Design review of a minibinder against an Hcp family effector

The site on this bacterial Hcp family type VI secretion system effector posed a mixed chemical problem. A strand offered backbone groups for hydrogen bonding, while the surface around it, including a helix and several loops, mingled aromatic and aliphatic side chains with polar and charged ones. A binder had to cover that surface while making up for the water it displaced from polar groups.

Target sequence: MANLIYLKLTGVTQGLISAGCSSADSIGNKYQTSHEDEIFVYELMNRITRQDNVSLNPVEIRKPIDKATPLLAQALGDNEKLTCEFLFYRTSQSGGNELYFKMVLRDAIINDIQFFYPNSLTHNETQPQESISFKFASIEWEHVVARTSSFLLWTDSTY

Starting binder, 83 residues: GNHGGVWVIRLDIPEFMRRVAAAMRRRPKSAAEAEFRSRRVFLELMMETQEASENPPALRAQALAGHRSLLAEAEREFAEQQQ

In silico complex, binder last:
Amino acid sequence: MANLIYLKLTGVTQGLISAGCSSADSIGNKYQTSHEDEIFVYELMNRITRQDNVSLNPVEIRKPIDKATPLLAQALGDNEKLTCEFLFYRTSQSGGNELYFKMVLRDAIINDIQFFYPNSLTHNETQPQESISFKFASIEWEHVVARTSSFLLWTDSTY
Amino acid sequence: GNHGGVWVIRLDIPEFMRRVAAAMRRRPKSAAEAEFRSRRVFLELMMETQEASENPPALRAQALAGHRSLLAEAEREFAEQQQ
């Protein structure tokens, strides 16, 4: 079963940063044209821990170098506030893509950007990638199909 | 540096921002032109950074070719928008 993650990214200064990021360079599936203004995400990692209090860590993603990359570099340099809407799709039994889960970061900022260039002798077929680290004021989760949701705040985890 | 067969490059963000500001000193005629100038500055700075790196020559050549291809595509897209 294929699981796909897309990011709709909006900055308070730059507007829709993810515009056009999944257009034209994808082959053959009409569901991909519905994602043309969303960033394709290879991997997402987040760790939430508890010791004495709940600790949130930045969300880290891996993505291709795309049209958003210069805008992300600018957002880091300007400490621009962002809304990051991560959309999680799975393949349904009918063969289409089904949105089943969402994760939203609010009042986020970019904490770090790194660029990765695989060694072609040891990492055949791996494309250049970048990692983006986001800090955020709040994180929200929604299971779209089950209609369940929750959220945590960066500085206060009590409800 | 090398991270398990993958080489990492960091962009000099202050320098990128300074070059973007310099590139925008003459006001762009459209949002498309502003975006193109920013993409060009980013790609040019990445190519300079890769050339100055201690990465293996074959990796540098591959990365430079990739960035030149992206720049050529950005140039074509911008030229088409000016028709």

In the starting design, binder G5, W7 and I9 made backbone hydrogen bonds with target N119, Y117 and F115, and binder R10 formed a salt bridge with target D112. From the binder's first helix, I13, F16 and M17 lay against the target helix between P70 and G77. Its second and third helices covered target F115 and Y117.

All structures and binding effects here were computed rather than measured, and they may be mistaken. Each mutant was made from the running best and compared with it, and every mutation refers to the binder.

Mutant 1. With G4→T + Q62→L applied, binding was predicted to stay flat. Loop position 4 lost a glancing contact with target H123, and position 62 in the third helix loosened against target S120. Binder F16 also lost contact with target Q74, at no evident net cost.

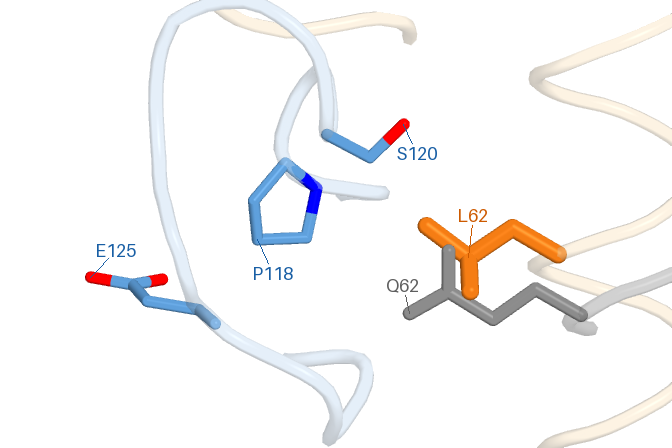
Q62→L beside target P118, S120 and E125, with the old side chain gray, the new one orange and target residues blue. The close-ups each come from a single predicted structure, whose polar contacts are dashed; a bond that most other predictions lack is treated as absent in the text.

Mutant 2. Under F42→W + L59→Y, predicted affinity moved downward. F42 in the second helix had rested against target T69, P70 and F115, while L59 in the third had only grazed target Y117 and P118. The mutant could not be placed reliably. Tryptophan may have been too bulky, but neither mutation was tested alone.

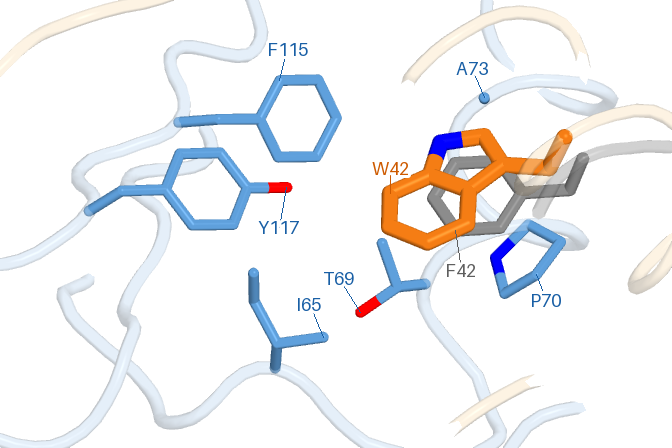
F42→W among target I65, T69, P70, A73, F115 and Y117.

Mutant 3. F16→D was expected to weaken the complex. The ring had covered target P70, A73 and Q74 from the first helix, and the mutant's binding mode was uncertain. Aspartate probably removed useful nonpolar surface and brought a charge that was costly to bury.

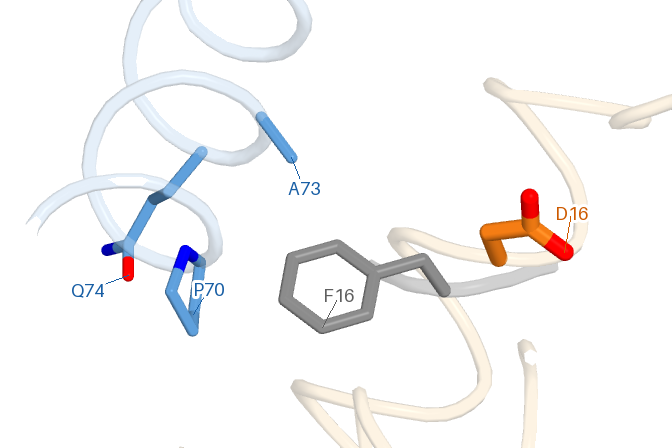
F16→D laid onto the earlier design's pose, with target P70, A73 and Q74.

Mutant 4. When S38→R + N55→M was applied, predicted binding went up. In the second helix, S38 had scarcely reached target P70, whereas arginine lay against it and hydrogen-bonded to target Q74. Loop position 55, previously without a steady partner, now met target Y117, which also gained a hydrogen bond from binder Q50. Longer side chains plausibly helped, though their shares could not be separated. This mutant replaced the start as the running best.

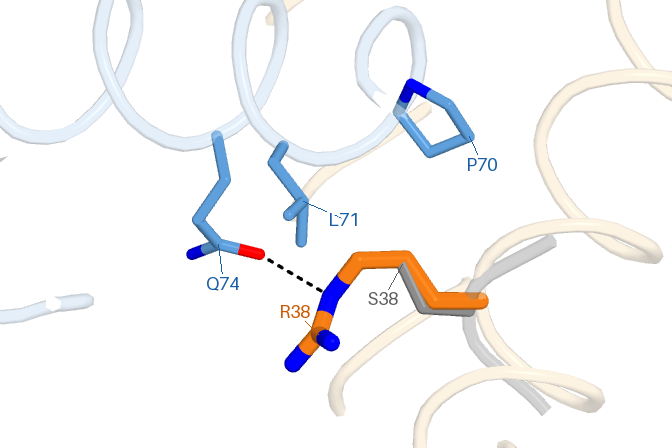
S38→R beside target P70, L71 and Q74.

Mutant 5. Under G5→L + R10→K, computed affinity hardly moved. Both loop positions kept their roles: leucine made the same backbone hydrogen bond with target N119, and lysine preserved the salt bridge to target D112 and the contact with Q114. Binder V6 slipped off target F116 without apparent penalty.

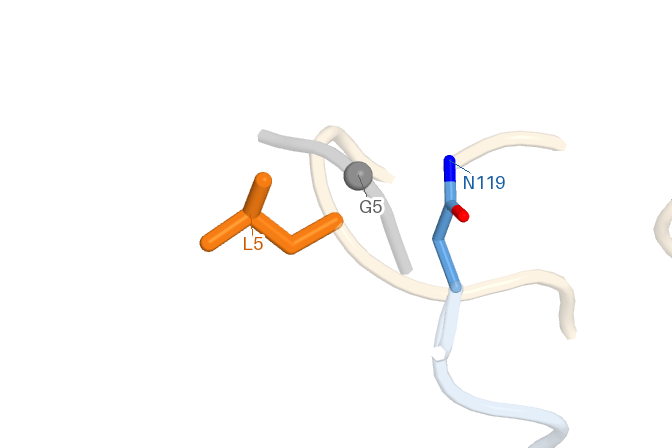
G5→L beside target N119.

Mutant 6. G66→F was expected to strengthen the complex greatly. Glycine in the third helix had made no lasting contact, while phenylalanine reached target I65 and P128. The ring probably buried an unused nonpolar patch, and replacing glycine may also have steadied the helix. The mutation was carried forward.

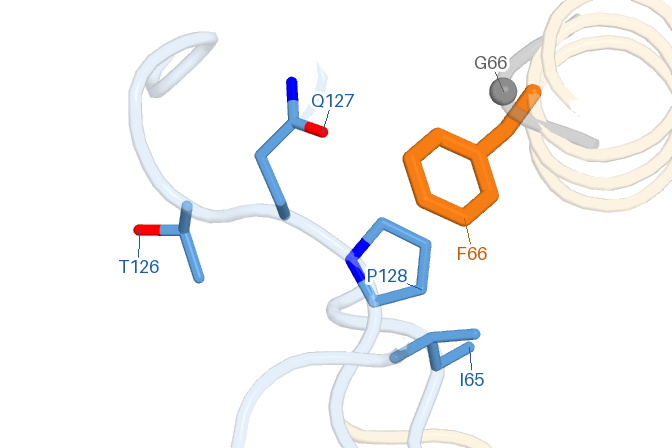
G66→F among target I65, T126, Q127 and P128.

Mutant 7. With F66→Y applied, modelled binding stayed level. Tyrosine kept target P128 but not I65, and binder F16 gained contact with target P70. Either aromatic ring apparently served, and the running best retained phenylalanine.

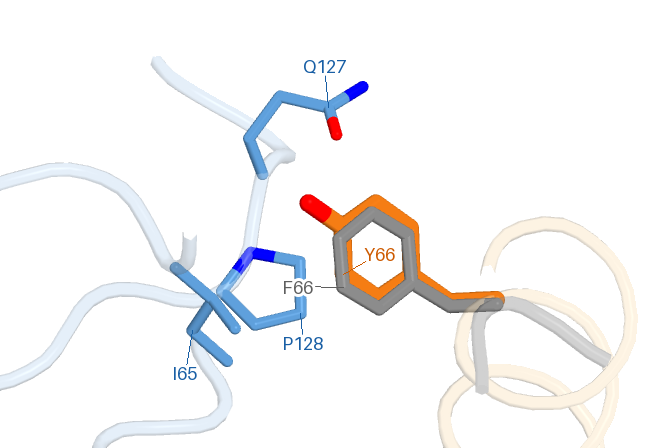
F66→Y beside target I65, Q127 and P128.

Mutant 8. Under M17→H, predicted affinity moved sharply downward. Methionine in the first helix had lain across target Q74 and G77, and no dependable pose emerged with histidine. A flexible nonpolar chain probably fitted the shallow surface over the target glycine better than a rigid, polar ring.

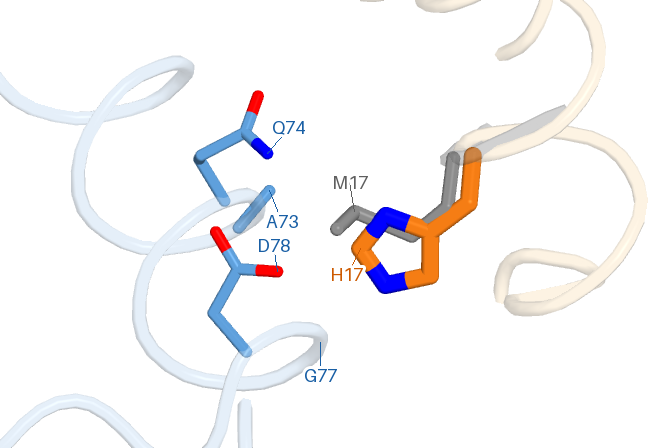
M17→H laid onto the earlier design's pose, with target A73, Q74, G77 and D78.

Mutant 9. L59→G was expected to leave the complex about as strong as before. In the running best, this third-helix leucine touched target Y117 and N119, whereas glycine only brushed target P118 and S120. Binder V6 also lost target F116 and P118. The contacts did not explain why these losses were tolerated.

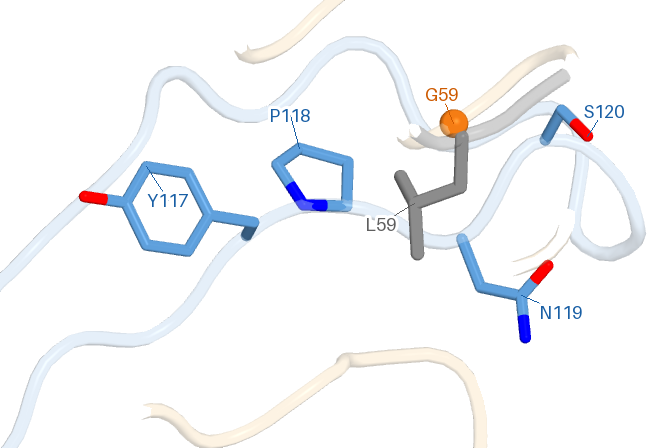
L59→G near target Y117, P118, N119 and S120.

Mutant 10. When M17→R was applied, predicted binding fell steeply. Arginine stayed against target G77, hydrogen-bonded to its backbone and formed a salt bridge with target D78, but gave up the contact with Q74. The new polar bonds probably failed to repay the cost of stripping water from a charged group and losing methionine's fit.

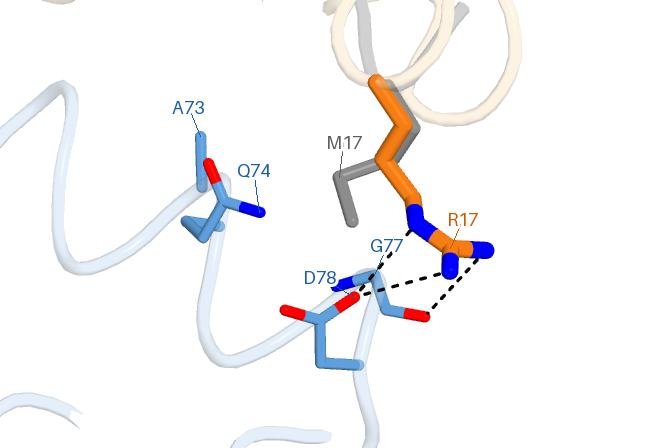
M17→R beside target A73, Q74, G77 and D78.

Mutant 11. Under I13→V, computed affinity moved downward. Isoleucine in the first helix had spanned target A73 and L76, while valine, one carbon smaller, reached only L76. This suggested that the position needed reach as well as nonpolar character.

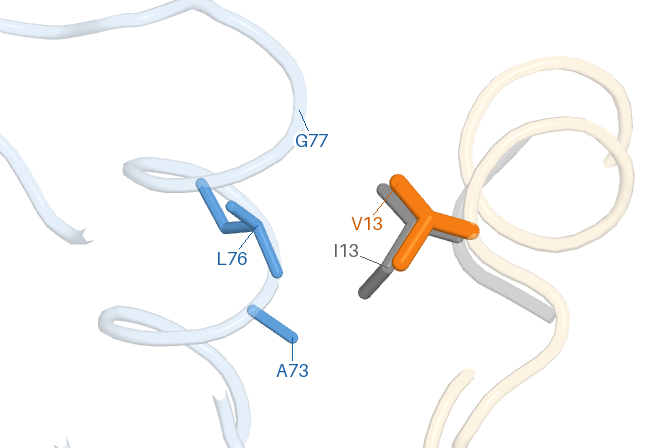
I13→V beside target A73, L76 and G77.

Mutant 12. F16→Y was expected to leave the strength of the complex essentially unchanged. Phenylalanine had contacted target A73 and Q74. Tyrosine kept A73, leaned on target P70 and hydrogen-bonded to its backbone, while binder R38 lost packing against target Q74. The gains and losses may have cancelled, and F16 stayed.

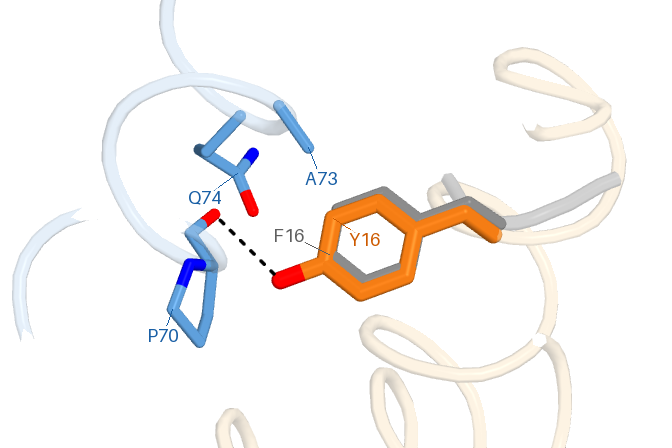
F16→Y beside target P70, A73 and Q74.

Mutant 13. With F16→L + M17→K applied, modelled binding dropped a long way. Leucine held only target A73, and lysine lay on target G77 with a hydrogen bond to its backbone, so neither touched target Q74. Binder R38 lost target P70 and Q74, and binder I13 lost A73, although new contacts formed elsewhere. A charge at position 17 may again have been costly, but the smaller side chain at 16 could also have contributed.

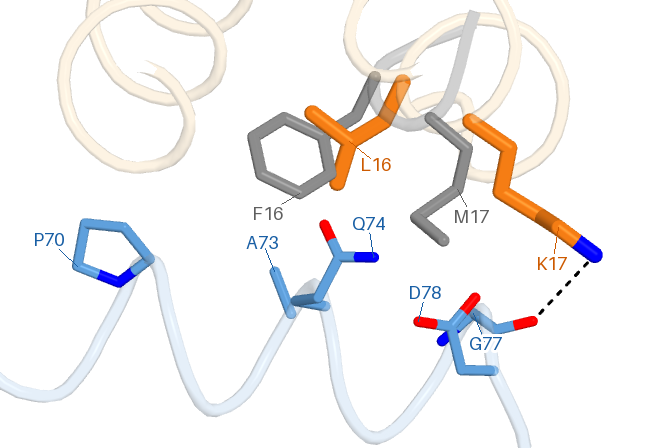
F16→L + M17→K with target P70, A73, Q74, G77 and D78.

Mutant 14. Under F66→R, predicted affinity declined. Arginine kept target P128 and lost I65. Tyrosine had done the same without penalty, so the likelier cause was the exchange of an aromatic ring for a flexible, charged chain on a nonpolar patch.

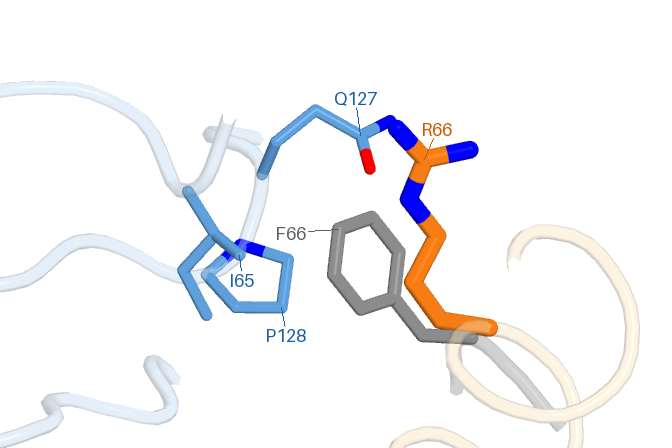
F66→R beside target I65, Q127 and P128.

Mutant 15. E73→H was expected to make little difference to the complex. Glutamate in the third helix had only skimmed target D25, and histidine found no steady partner. Any repulsion between the two acids was probably too weak to matter.

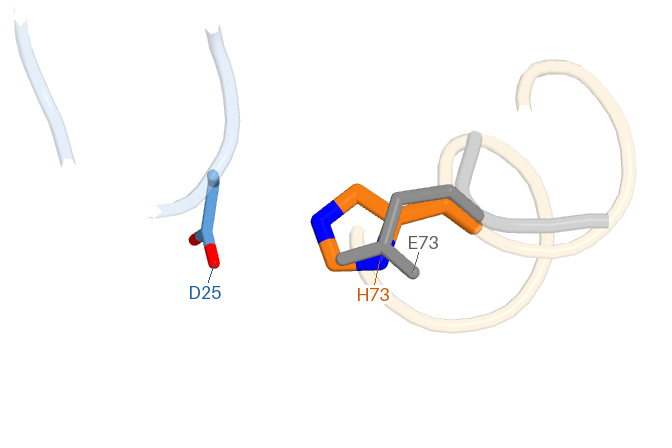
E73→H near target D25.

Mutant 16. When Q50→I was applied, predicted binding went up. Glutamine in the second helix had hydrogen-bonded to target Y117, and isoleucine packed against that residue instead. Binder F16 also gained contact with target P70. Nonpolar cover for the tyrosine was apparently worth more than this hydrogen bond, and the mutation joined the running best.

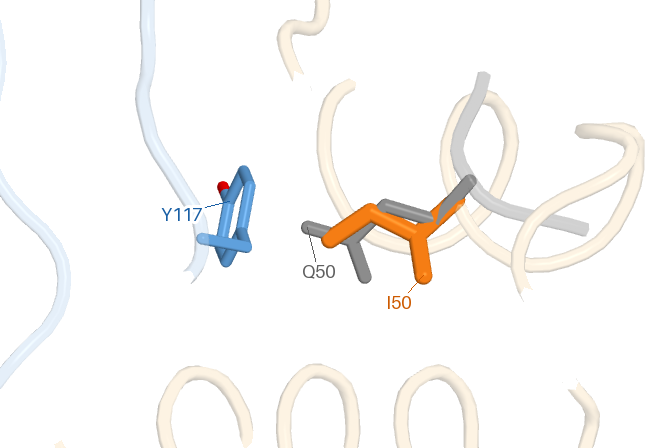
Q50→I beside target Y117.

Mutant 17. Under I9→S + R10→H, computed affinity moved far downward. Strand residue I9 had paired with the backbone of target F115 and touched Y117, while neighbouring R10 had engaged target D112 and Q114. The mutant's placement was unreliable. Serine may have weakened the strand and its packing, and histidine, mostly neutral, may have forfeited the salt bridge, but the effects were not isolated.

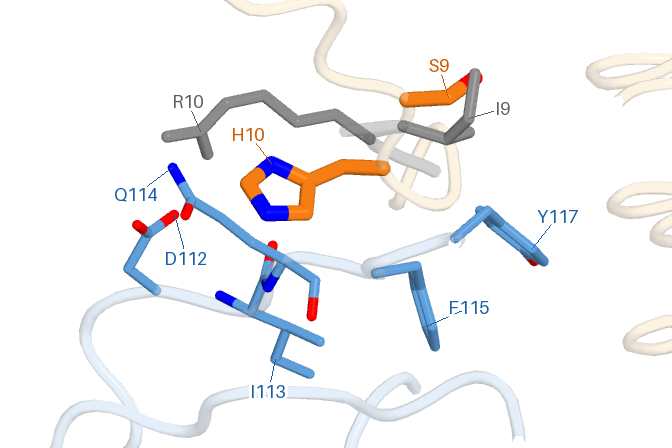
I9→S + R10→H laid onto the earlier design's pose, with target D112, I113, Q114, F115 and Y117.

Mutant 18. V6→D was expected to leave the complex about equally stable. On the binder strand, valine had contacted target F116 and P118. Aspartate kept F116 and formed a salt bridge with target R62, which may have offset the lost packing. The mutation was not carried forward.

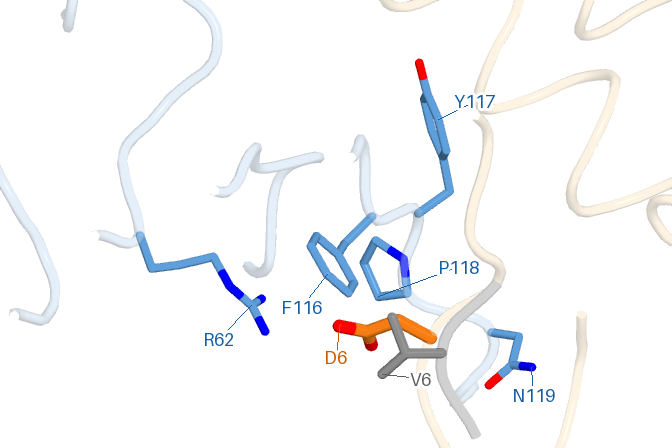
V6→D among target R62, F116, Y117, P118 and N119.

The best design overall was mutant 16, which carried S38→R + Q50→I + N55→M + G66→F. It was predicted to bind far better than the start, and its interface was modelled with confidence.

Final sequence: GNHGGVWVIRLDIPEFMRRVAAAMRRRPKSAAEAEFRRRRVFLELMMETIEASEMPPALRAQALAFHRSLLAEAEREFAEQQQ

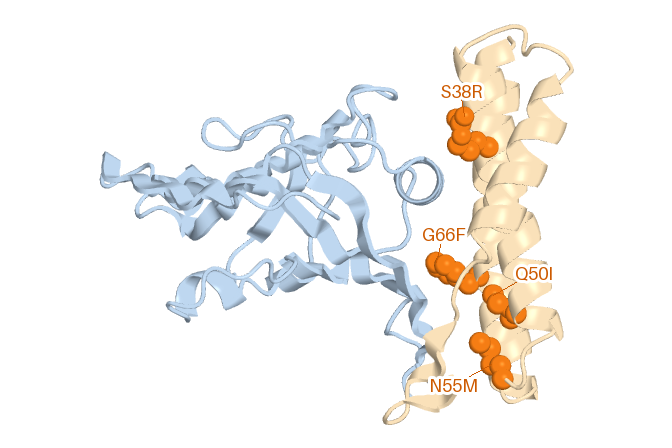
The final complex, with the target pale blue, the binder pale orange and the side chains that differ from the start as orange spheres.

The predictions favored a binder that paired its backbone with target F115, Y117 and N119 and surrounded that pairing with nonpolar side chains. Binder I9, I50, M55 and A63 gathered around target Y117, with binder H67 supplying a hydrogen bond. Against the target helix, the preferred binder residues were isoleucine at 13, phenylalanine or tyrosine at 16 and methionine at 17. Binder F42 and R38 accompanied them, though these were tested only in paired mutations. An aromatic ring at 66 suited the patch around target P128, and either arginine or lysine at 10 served opposite target D112.

Binder positions 4, 5, 6, 59, 62 and 73 tolerated the changes tried. The predictions disfavored polar or charged replacements at 17, even when they made new bonds, along with aspartate at 16, arginine at 66 and a shorter chain at 13. They also argued against the pairs F42→W + L59→Y and I9→S + R10→H.